An antibody Fv designed against a putative plasmid antidote protein

The starting design was an antibody Fv that sat mainly through its light-chain loops on a putative plasmid maintenance system antidote protein from Maricaulaceae, or possibly one domain of it. All structures and binding effects described here were computed, not measured.

Target sequence: MASGVLPSLDIHPGEVLKEDFMVPLGLSAVALAARLHTTPANVSRIVNGKQAVSAEMALRLARAFGTTPGFWLNLQSQYDIAALGDRLIEIEREVEPL

Starting design: VH: QVQLVQSGAEVKKPGSSVKVSCKAFGGSFSDLYISWVRQAPGQGLEWMGRINPKKGTTNYAQKFQGRVTLIADKSTNTAYMELSSLRSEDTAVYYCAGGYTSPKGATGFIWGQGTMVTVSS VL: DIQMTQSPSSLSASVGDRVTITCRASQGVALRLAWYQQKPEKAPKSLIYAANKLSSGVPSRFSGSGSGTDFTLTISSLQPEDFATYYCQQYLYLPHTFGGGTKVEIK

Backbone model:
Amino acid sequence: MASGVLPSLDIHPGEVLKEDFMVPLGLSAVALAARLHTTPANVSRIVNGKQAVSAEMALRLARAFGTTPGFWLNLQSQYDIAALGDRLIEIEREVEPL
Amino acid sequence: QVQLVQSGAEVKKPGSSVKVSCKAFGGSFSDLYISWVRQAPGQGLEWMGRINPKKGTTNYAQKFQGRVTLIADKSTNTAYMELSSLRSEDTAVYYCAGGYTSPKGATGFIWGQGTMVTVSS
Amino acid sequence: DIQMTQSPSSLSASVGDRVTITCRASQGVALRLAWYQQKPEKAPKSLIYAANKLSSGVPSRFSGSGSGTDFTLTISSLQPEDFATYYCQQYLYLPHTFGGGTKVEIK
Repeated sequence: MASGVLPSLDIHPGEVLKEDFMVPLGLSAVALAARLHTTPANVSRIVNGKQAVSAEMALRLARAFGTTPGFWLNLQSQYDIAALGDRLIEIEREVEPL
Repeated sequence: QVQLVQSGAEVKKPGSSVKVSCKAFGGSFSDLYISWVRQAPGQGLEWMGRINPKKGTTNYAQKFQGRVTLIADKSTNTAYMELSSLRSEDTAVYYCAGGYTSPKGATGFIWGQGTMVTVSS
Repeated sequence: DIQMTQSPSSLSASVGDRVTITCRASQGVALRLAWYQQKPEKAPKSLIYAANKLSSGVPSRFSGSGSGTDFTLTISSLQPEDFATYYCQQYLYLPHTFGGGTKVEIK
């Protein structure tokens, strides 16, 4: 079914990893984990948005897929800011521009 | 299939505000991410911002930050775009566009019919 | 902001021609690229999403390809109803920027 899991404007890098890389290449979490020298559980947590892409993982993903490490880290940063929700508004109220 | 129906054309004076509505029919409004895009006469498409109706979170293009406000009213399945301090260069057709998740019959983005806003003295 | 560069800005073609339109992103956008068709005084119509997936009801003569920075929309055999302006849009990074458009005219 079309789930309530829409393409989020808060795109987690794990969604990009799954939908834009793994699915088109026919890669399972197990196969990717073997290539990255990590565990399938680690890949699964990233893909499901339960774990951030670290600098180390960004390097591994960049090597595997021919991206830059910054590609993954920039997506993570965009997600982290977007995920703040109401906290973003609170920070904007608290902190005066210089 | 969701359809987006926008409010009618408006003529506004410089310095005033306009509020364009975008009502969703035939599906779940809170499952749509609503973007607003404008097109000046004879020009291309310009992204203004988006709102997540479920969370109420917004993102705006820097050009419009401070002048545009996006609102979602889940009780009426209606999104609104309010643009303040209108200038003649804001004369354009304003579109809402909704996005769904791709795999389950999603068609990319669904567009409203557009709302002409004319700003003249 | 990611710049989206479309080429050509316009082209003339005959019914039956193969038409290709390109879109280049200033940074990689993976597969998060859409194509739209717009006729005069009408709203844009979704053609392609996710770089290569056909939107519902779109004829199979339309196809999309590419990933990362370079993308192509192809119309395999141009029909009279295909004379329109075509736009690409990346939707990976905010703001979700559009290309400048490509006007396809009858020769």

Heavy- and light-chain residues carry the prefixes H: and L:, and target residues have none. Numbering is sequential along each chain and follows no antibody scheme.

In CDR-L1, L:Ala30 rested on Asp20, Phe21 and Phe71, L:Leu31 made a backbone hydrogen bond to Asp20, and L:Arg32 formed salt bridges with Glu15 and Asp20. In CDR-L3, L:Leu92 and L:Tyr93 together covered Ile11, Phe71, Asn74 and Leu75, while L:Leu92 and L:Leu94 made backbone hydrogen bonds to Gln78. The heavy chain mostly met the target's N-terminal loop, with H:Tyr100 on Leu6, H:Tyr33 on Leu9 and H:Lys55 paired with Asp10; H:Thr57 lay against Gly85. Each mutant was made from, and compared with, the best design so far, called the baseline.

In the predictions, L:R32A appeared to compromise binding severely. Alanine had neither the reach nor the charge to replace the arginine's salt bridges to Glu15 and Asp20, and the mutant could not be placed reliably on the target. This suggested that the acidic patch anchored the complex.

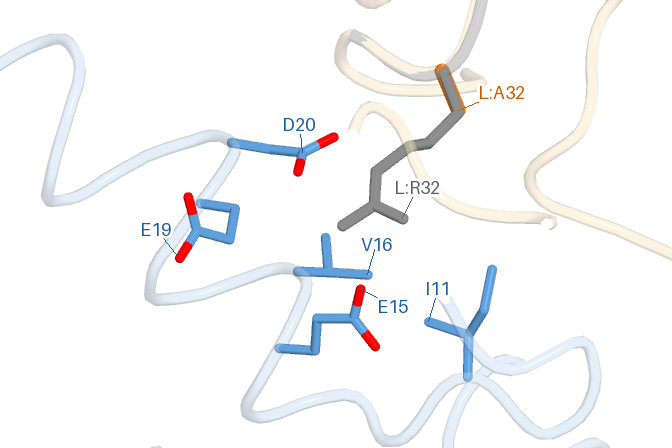
L:R32A overlaid on the baseline pose near Glu15, Glu19 and Asp20, with the old side chain gray, the new one orange and target residues blue. In every panel, a dashed line is a polar contact in that particular model; the text goes by what most predictions agree on, which may be fewer bonds.

Compared with the baseline, the binder carrying H:Y33P/L:R32L showed a large loss of predicted affinity. No dependable pose emerged. Leucine offered bulk but no charge to Glu15 and Asp20, while proline replaced the CDR-H1 ring that had lain on Leu9 and constrained the backbone. Either could have contributed.

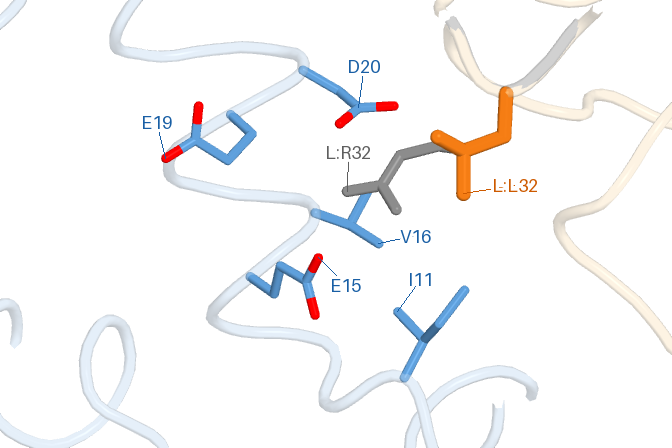
L:R32L overlaid on the baseline pose near Glu15, Val16 and Asp20.

L:A30H weakened modelled binding. The alanine had fitted against Asp20, Phe21 and Phe71, and with histidine the binder's position became uncertain. A larger, polar ring may have been hard to accommodate beside the phenylalanines.

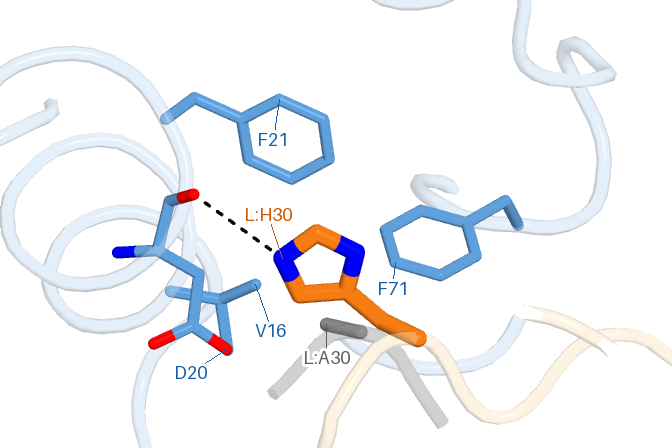
L:A30H with Asp20, Phe21 and Phe71.

By the calculations, H:Y33V appeared to be neutral, and it was not kept. Valine touched Leu9 as tyrosine had, so a small hydrophobic side chain seemed sufficient there.

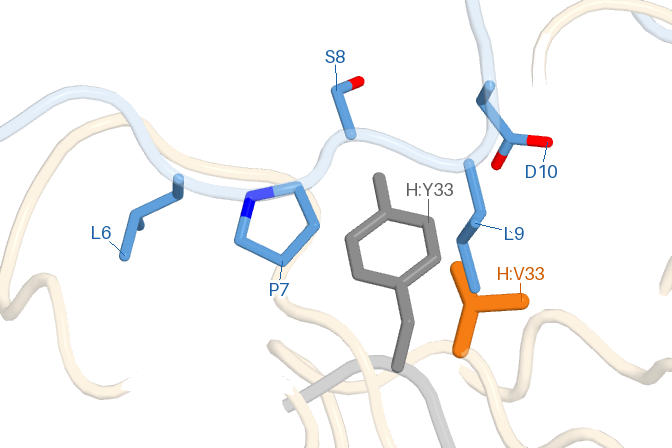
H:Y33V beside the target loop from Leu6 to Asp10.

Relative to the baseline, L:L31G/L:Y93M showed essentially no change in predicted affinity. Glycine gave up the leucine's packing on Asp20 but kept the backbone hydrogen bond, which needs no side chain. Methionine preserved the tyrosine's contacts with Asn74 and Leu75 and also reached Gln78. Both positions seemed tolerant, although a loss and a gain could have cancelled. The starting design remained the baseline.

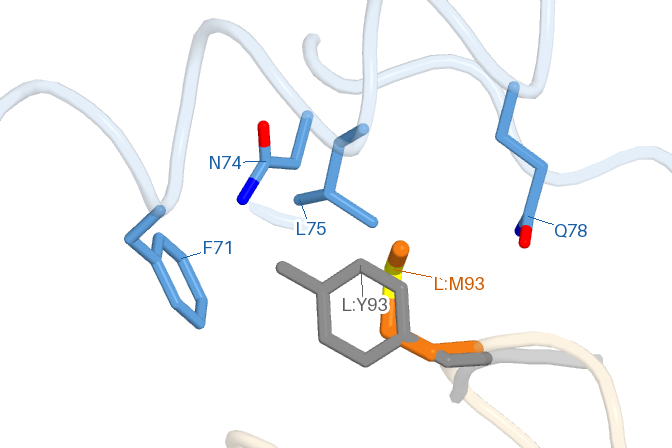
L:Y93M with Phe71, Asn74, Leu75 and Gln78.

H:G105Y strengthened predicted binding and became the baseline. Neither residue at this CDR-H3 position made steady contact with the target, so direct contacts did not explain the gain. The binder did adopt a different pose, perhaps because replacing a flexible glycine reshaped the loop. L:Arg32 still bridged Glu15 and Asp20, but L:Leu94 now lay on Ser8 and made a backbone-to-backbone hydrogen bond with Leu6.

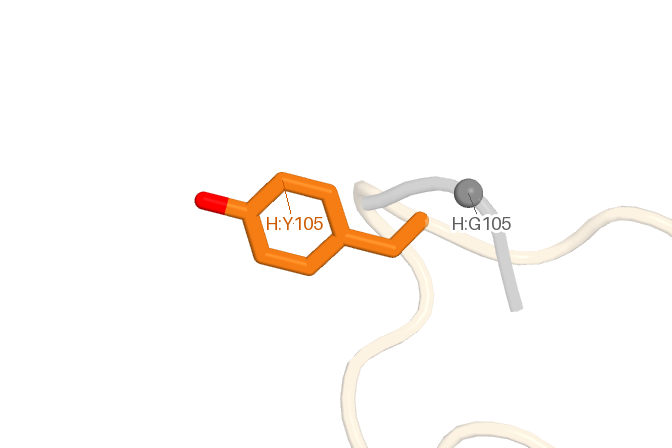
H:G105Y, with no target residue near enough to be drawn.

In the modelling, H:K55S/L:A30L appeared to compromise binding, and it was discarded. In CDR-H2, the lysine had by now only grazed Asp10, and serine brushed Ala82, Gly85 and Leu88 instead. Leucine added Phe71 to the alanine's contacts with Asp20 and Phe21, but the pose shifted. The heavy chain gained contacts (H:Tyr33 with Asp10, H:Lys74 with Asp86 and H:Ser102 with Glu15), while L:Leu31 lost its hold on Asp20 and L:Arg32 no longer packed against it. As with histidine, extra bulk at L:30 may have displaced CDR-L1, though the serine's part could not be separated.

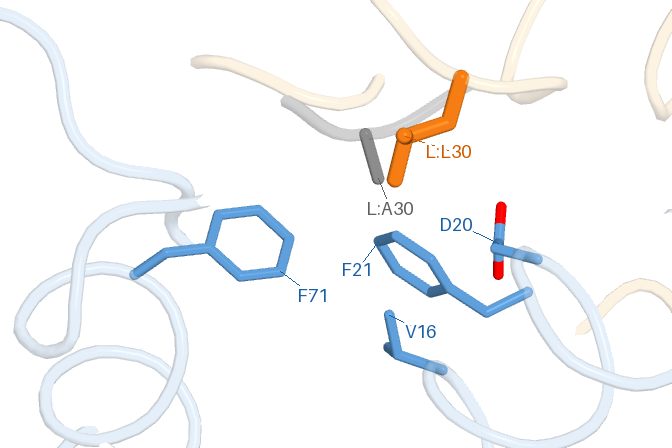
L:A30L with Val16, Asp20, Phe21 and Phe71.

Against the baseline, the binder carrying H:N59F/L:R32D showed a steep drop in computed affinity. It had no trustworthy pose. H:Asn59 had made no lasting target contact, and the phenylalanine's effect was unknown. Aspartate put a negative charge where arginine had paired with Glu15 and Asp20, making repulsion a likely contributor.

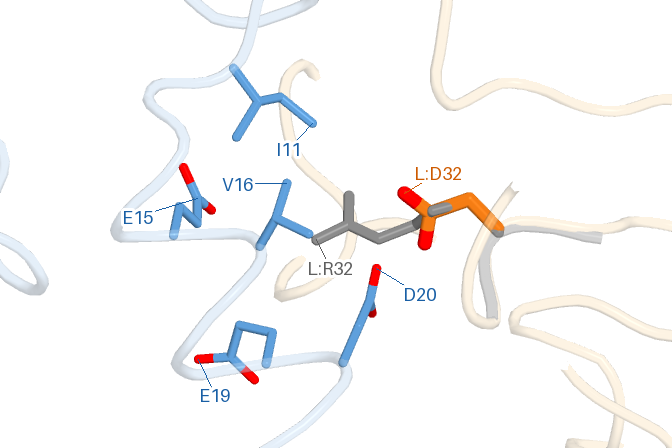
L:R32D with Glu15, Glu19 and Asp20.

L:R32K weakened predicted binding. Lysine kept the salt bridge to Asp20 but lost both the one to Glu15 and the packing on Asp20, and the binder shifted. Positive charge alone evidently fell short: arginine's longer side chain and broad guanidinium group were probably needed to span both carboxylates.

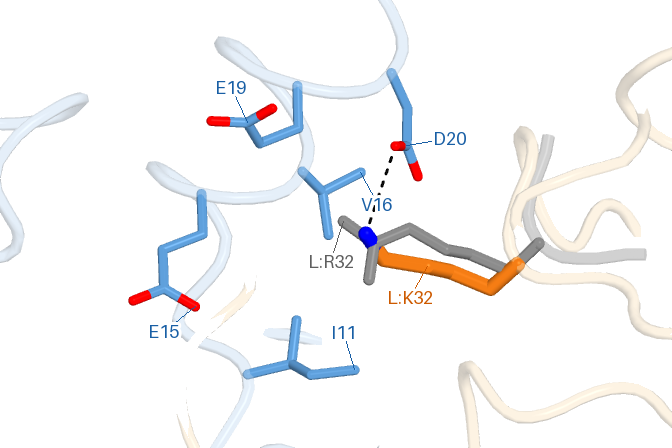
L:R32K with Glu15, Val16 and Asp20.

According to the predictions, L:Y93R/L:L94Q appeared to be neutral, and the baseline stood. Where tyrosine had rested on Leu75 and Gln78, arginine only skimmed those residues and Asn74. Glutamine lay against Leu9, giving up the leucine's contact with Ser8 and its backbone bond to Leu6. The contacts did not make clear why this looser fit cost so little.

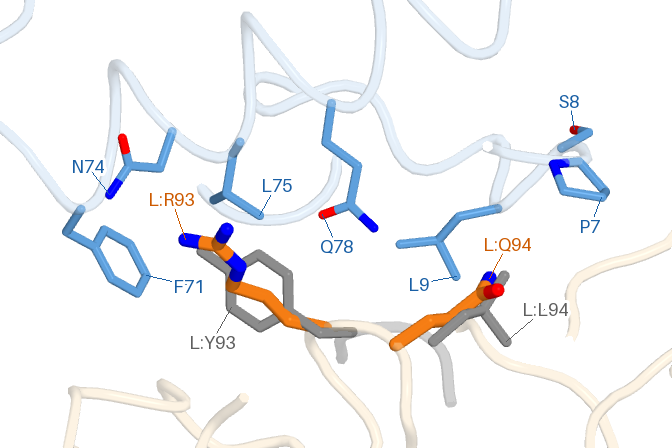
L:Y93R/L:L94Q with Ser8, Leu9, Asn74, Leu75 and Gln78.

Set beside the baseline, L:R32N showed a large loss of modelled affinity. Asparagine can form hydrogen bonds but is short and uncharged, so it could not reproduce the salt bridges to Glu15 and Asp20. The mutant found no convincing pose, suggesting that polarity was no substitute for charge and reach.

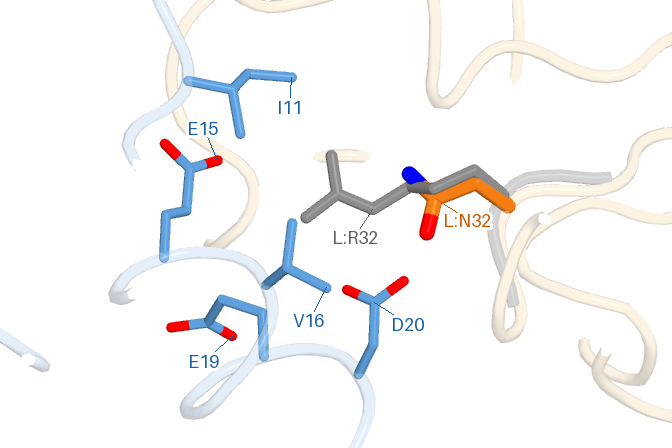
L:R32N overlaid on the baseline pose near Glu15, Glu19 and Asp20.

L:R32K/L:Y91A weakened computed binding. Lysine again held Asp20 without Glu15, and the pose moved. L:Tyr91 in CDR-L3 had had no stable target contact; its replacement lightly touched Val5, Leu6 and Ser8, and H:Tyr33 gained contact with Leu9. The result resembled that of L:R32K alone, so these additions apparently did not make up for the arginine.

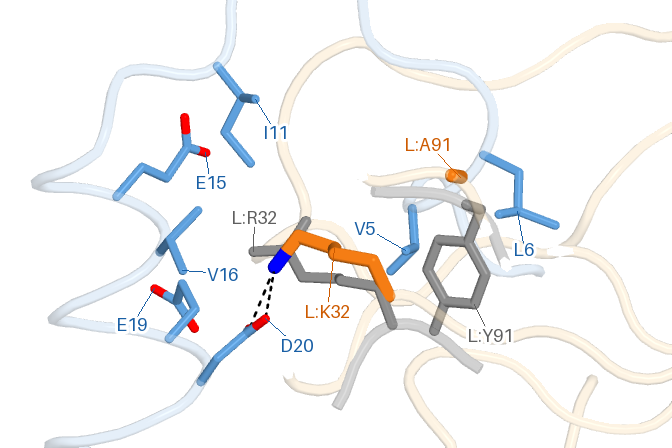
L:R32K/L:Y91A with Val5, Leu6, Glu15 and Asp20.

In the calculations, H:T57R/L:L94F appeared to boost binding, and both mutations entered the baseline. Neither threonine nor arginine at H:57 held a steady target contact in these poses. At L:94, the backbone-to-backbone hydrogen bond moved from Leu6 to Ser8, and phenylalanine covered Leu9 and Asp10 as well as Ser8. Next door, L:Tyr93 gained packing on Ser8 and Leu9 and a hydrogen bond to Asn74. A broad aromatic ring plausibly seated CDR-L3 more fully on the target loop, but neither mutation was tested alone.

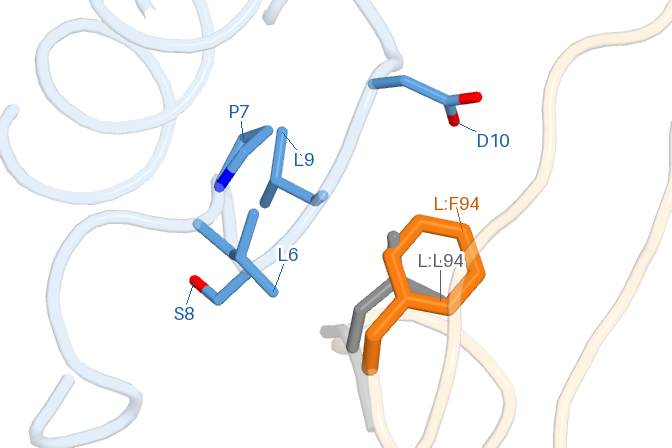
L:L94F beside Leu6, Ser8, Leu9 and Asp10.

Compared with this baseline, H:K54E/H:A106G showed no appreciable change in predicted affinity and was not adopted. Neither position, in CDR-H2 and CDR-H3 respectively, steadily touched the target before or after. That probably explained why a charge reversal and the loss of a methyl group were tolerated.

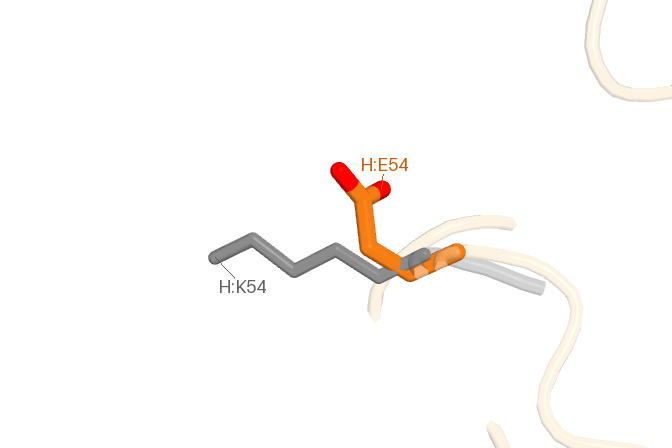
H:K54E, with no target residue close enough to be shown.

L:G28L/L:Y93K greatly weakened predicted binding. In CDR-L1, glycine had only brushed Phe71, whereas leucine pressed against Thr67 and Phe71. Lysine at L:93 touched only Gln78, losing the tyrosine's packing on Ser8, Leu9 and Leu75 and its hydrogen bond to Asn74, and the pose shifted. Methionine and arginine had been tolerated at L:93 in earlier double mutants, so tyrosine may have mattered more once it engaged the N-terminal loop, or the bulk at L:28 may have been responsible.

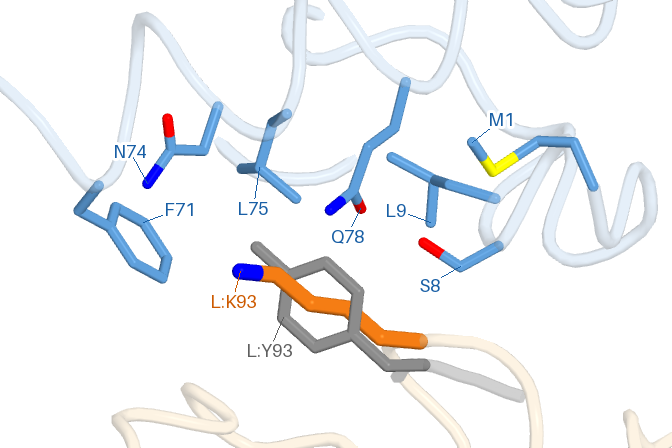
L:Y93K with Ser8, Leu9, Asn74, Leu75 and Gln78.

The best design overall carried H:T57R/H:G105Y/L:L94F. Its predicted binding was far better than that of the start, and its interface was modelled with moderate confidence.

Final design: VH: QVQLVQSGAEVKKPGSSVKVSCKAFGGSFSDLYISWVRQAPGQGLEWMGRINPKKGRTNYAQKFQGRVTLIADKSTNTAYMELSSLRSEDTAVYYCAGGYTSPKYATGFIWGQGTMVTVSS VL: DIQMTQSPSSLSASVGDRVTITCRASQGVALRLAWYQQKPEKAPKSLIYAANKLSSGVPSRFSGSGSGTDFTLTISSLQPEDFATYYCQQYLYFPHTFGGGTKVEIK

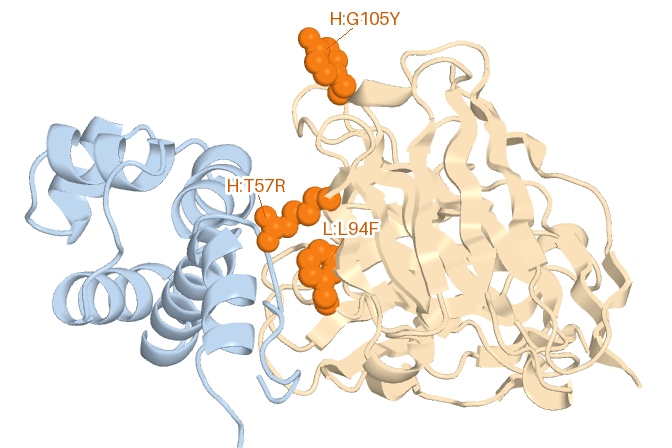
The final complex, with the target pale blue, the binder pale orange and the side chains that differ from the start as orange spheres.

For this target, the predictions favored above all an arginine at L:32 spanning Glu15 and Asp20. Lysine did worse, and every mutant with an uncharged or acidic residue there did far worse. Beside it, they favored a small residue at L:30 against Asp20 and Phe21, with the L:31 backbone bonded to Asp20. In CDR-L3, the preferred design had L:Leu92 on Leu75 and aromatic residues at L:93 and L:94 covering Ser8 to Asp10, with the tyrosine also bonded to Asn74. The heavy chain contributed H:Arg50 paired with Asp10 and H:Pro103 on Glu19; tyrosine was favored over glycine at H:105, apparently indirectly, and H:Arg57 had no demonstrated role of its own. The changes to avoid were any replacement of L:Arg32, added bulk at L:30, and L:G28L together with L:Y93K.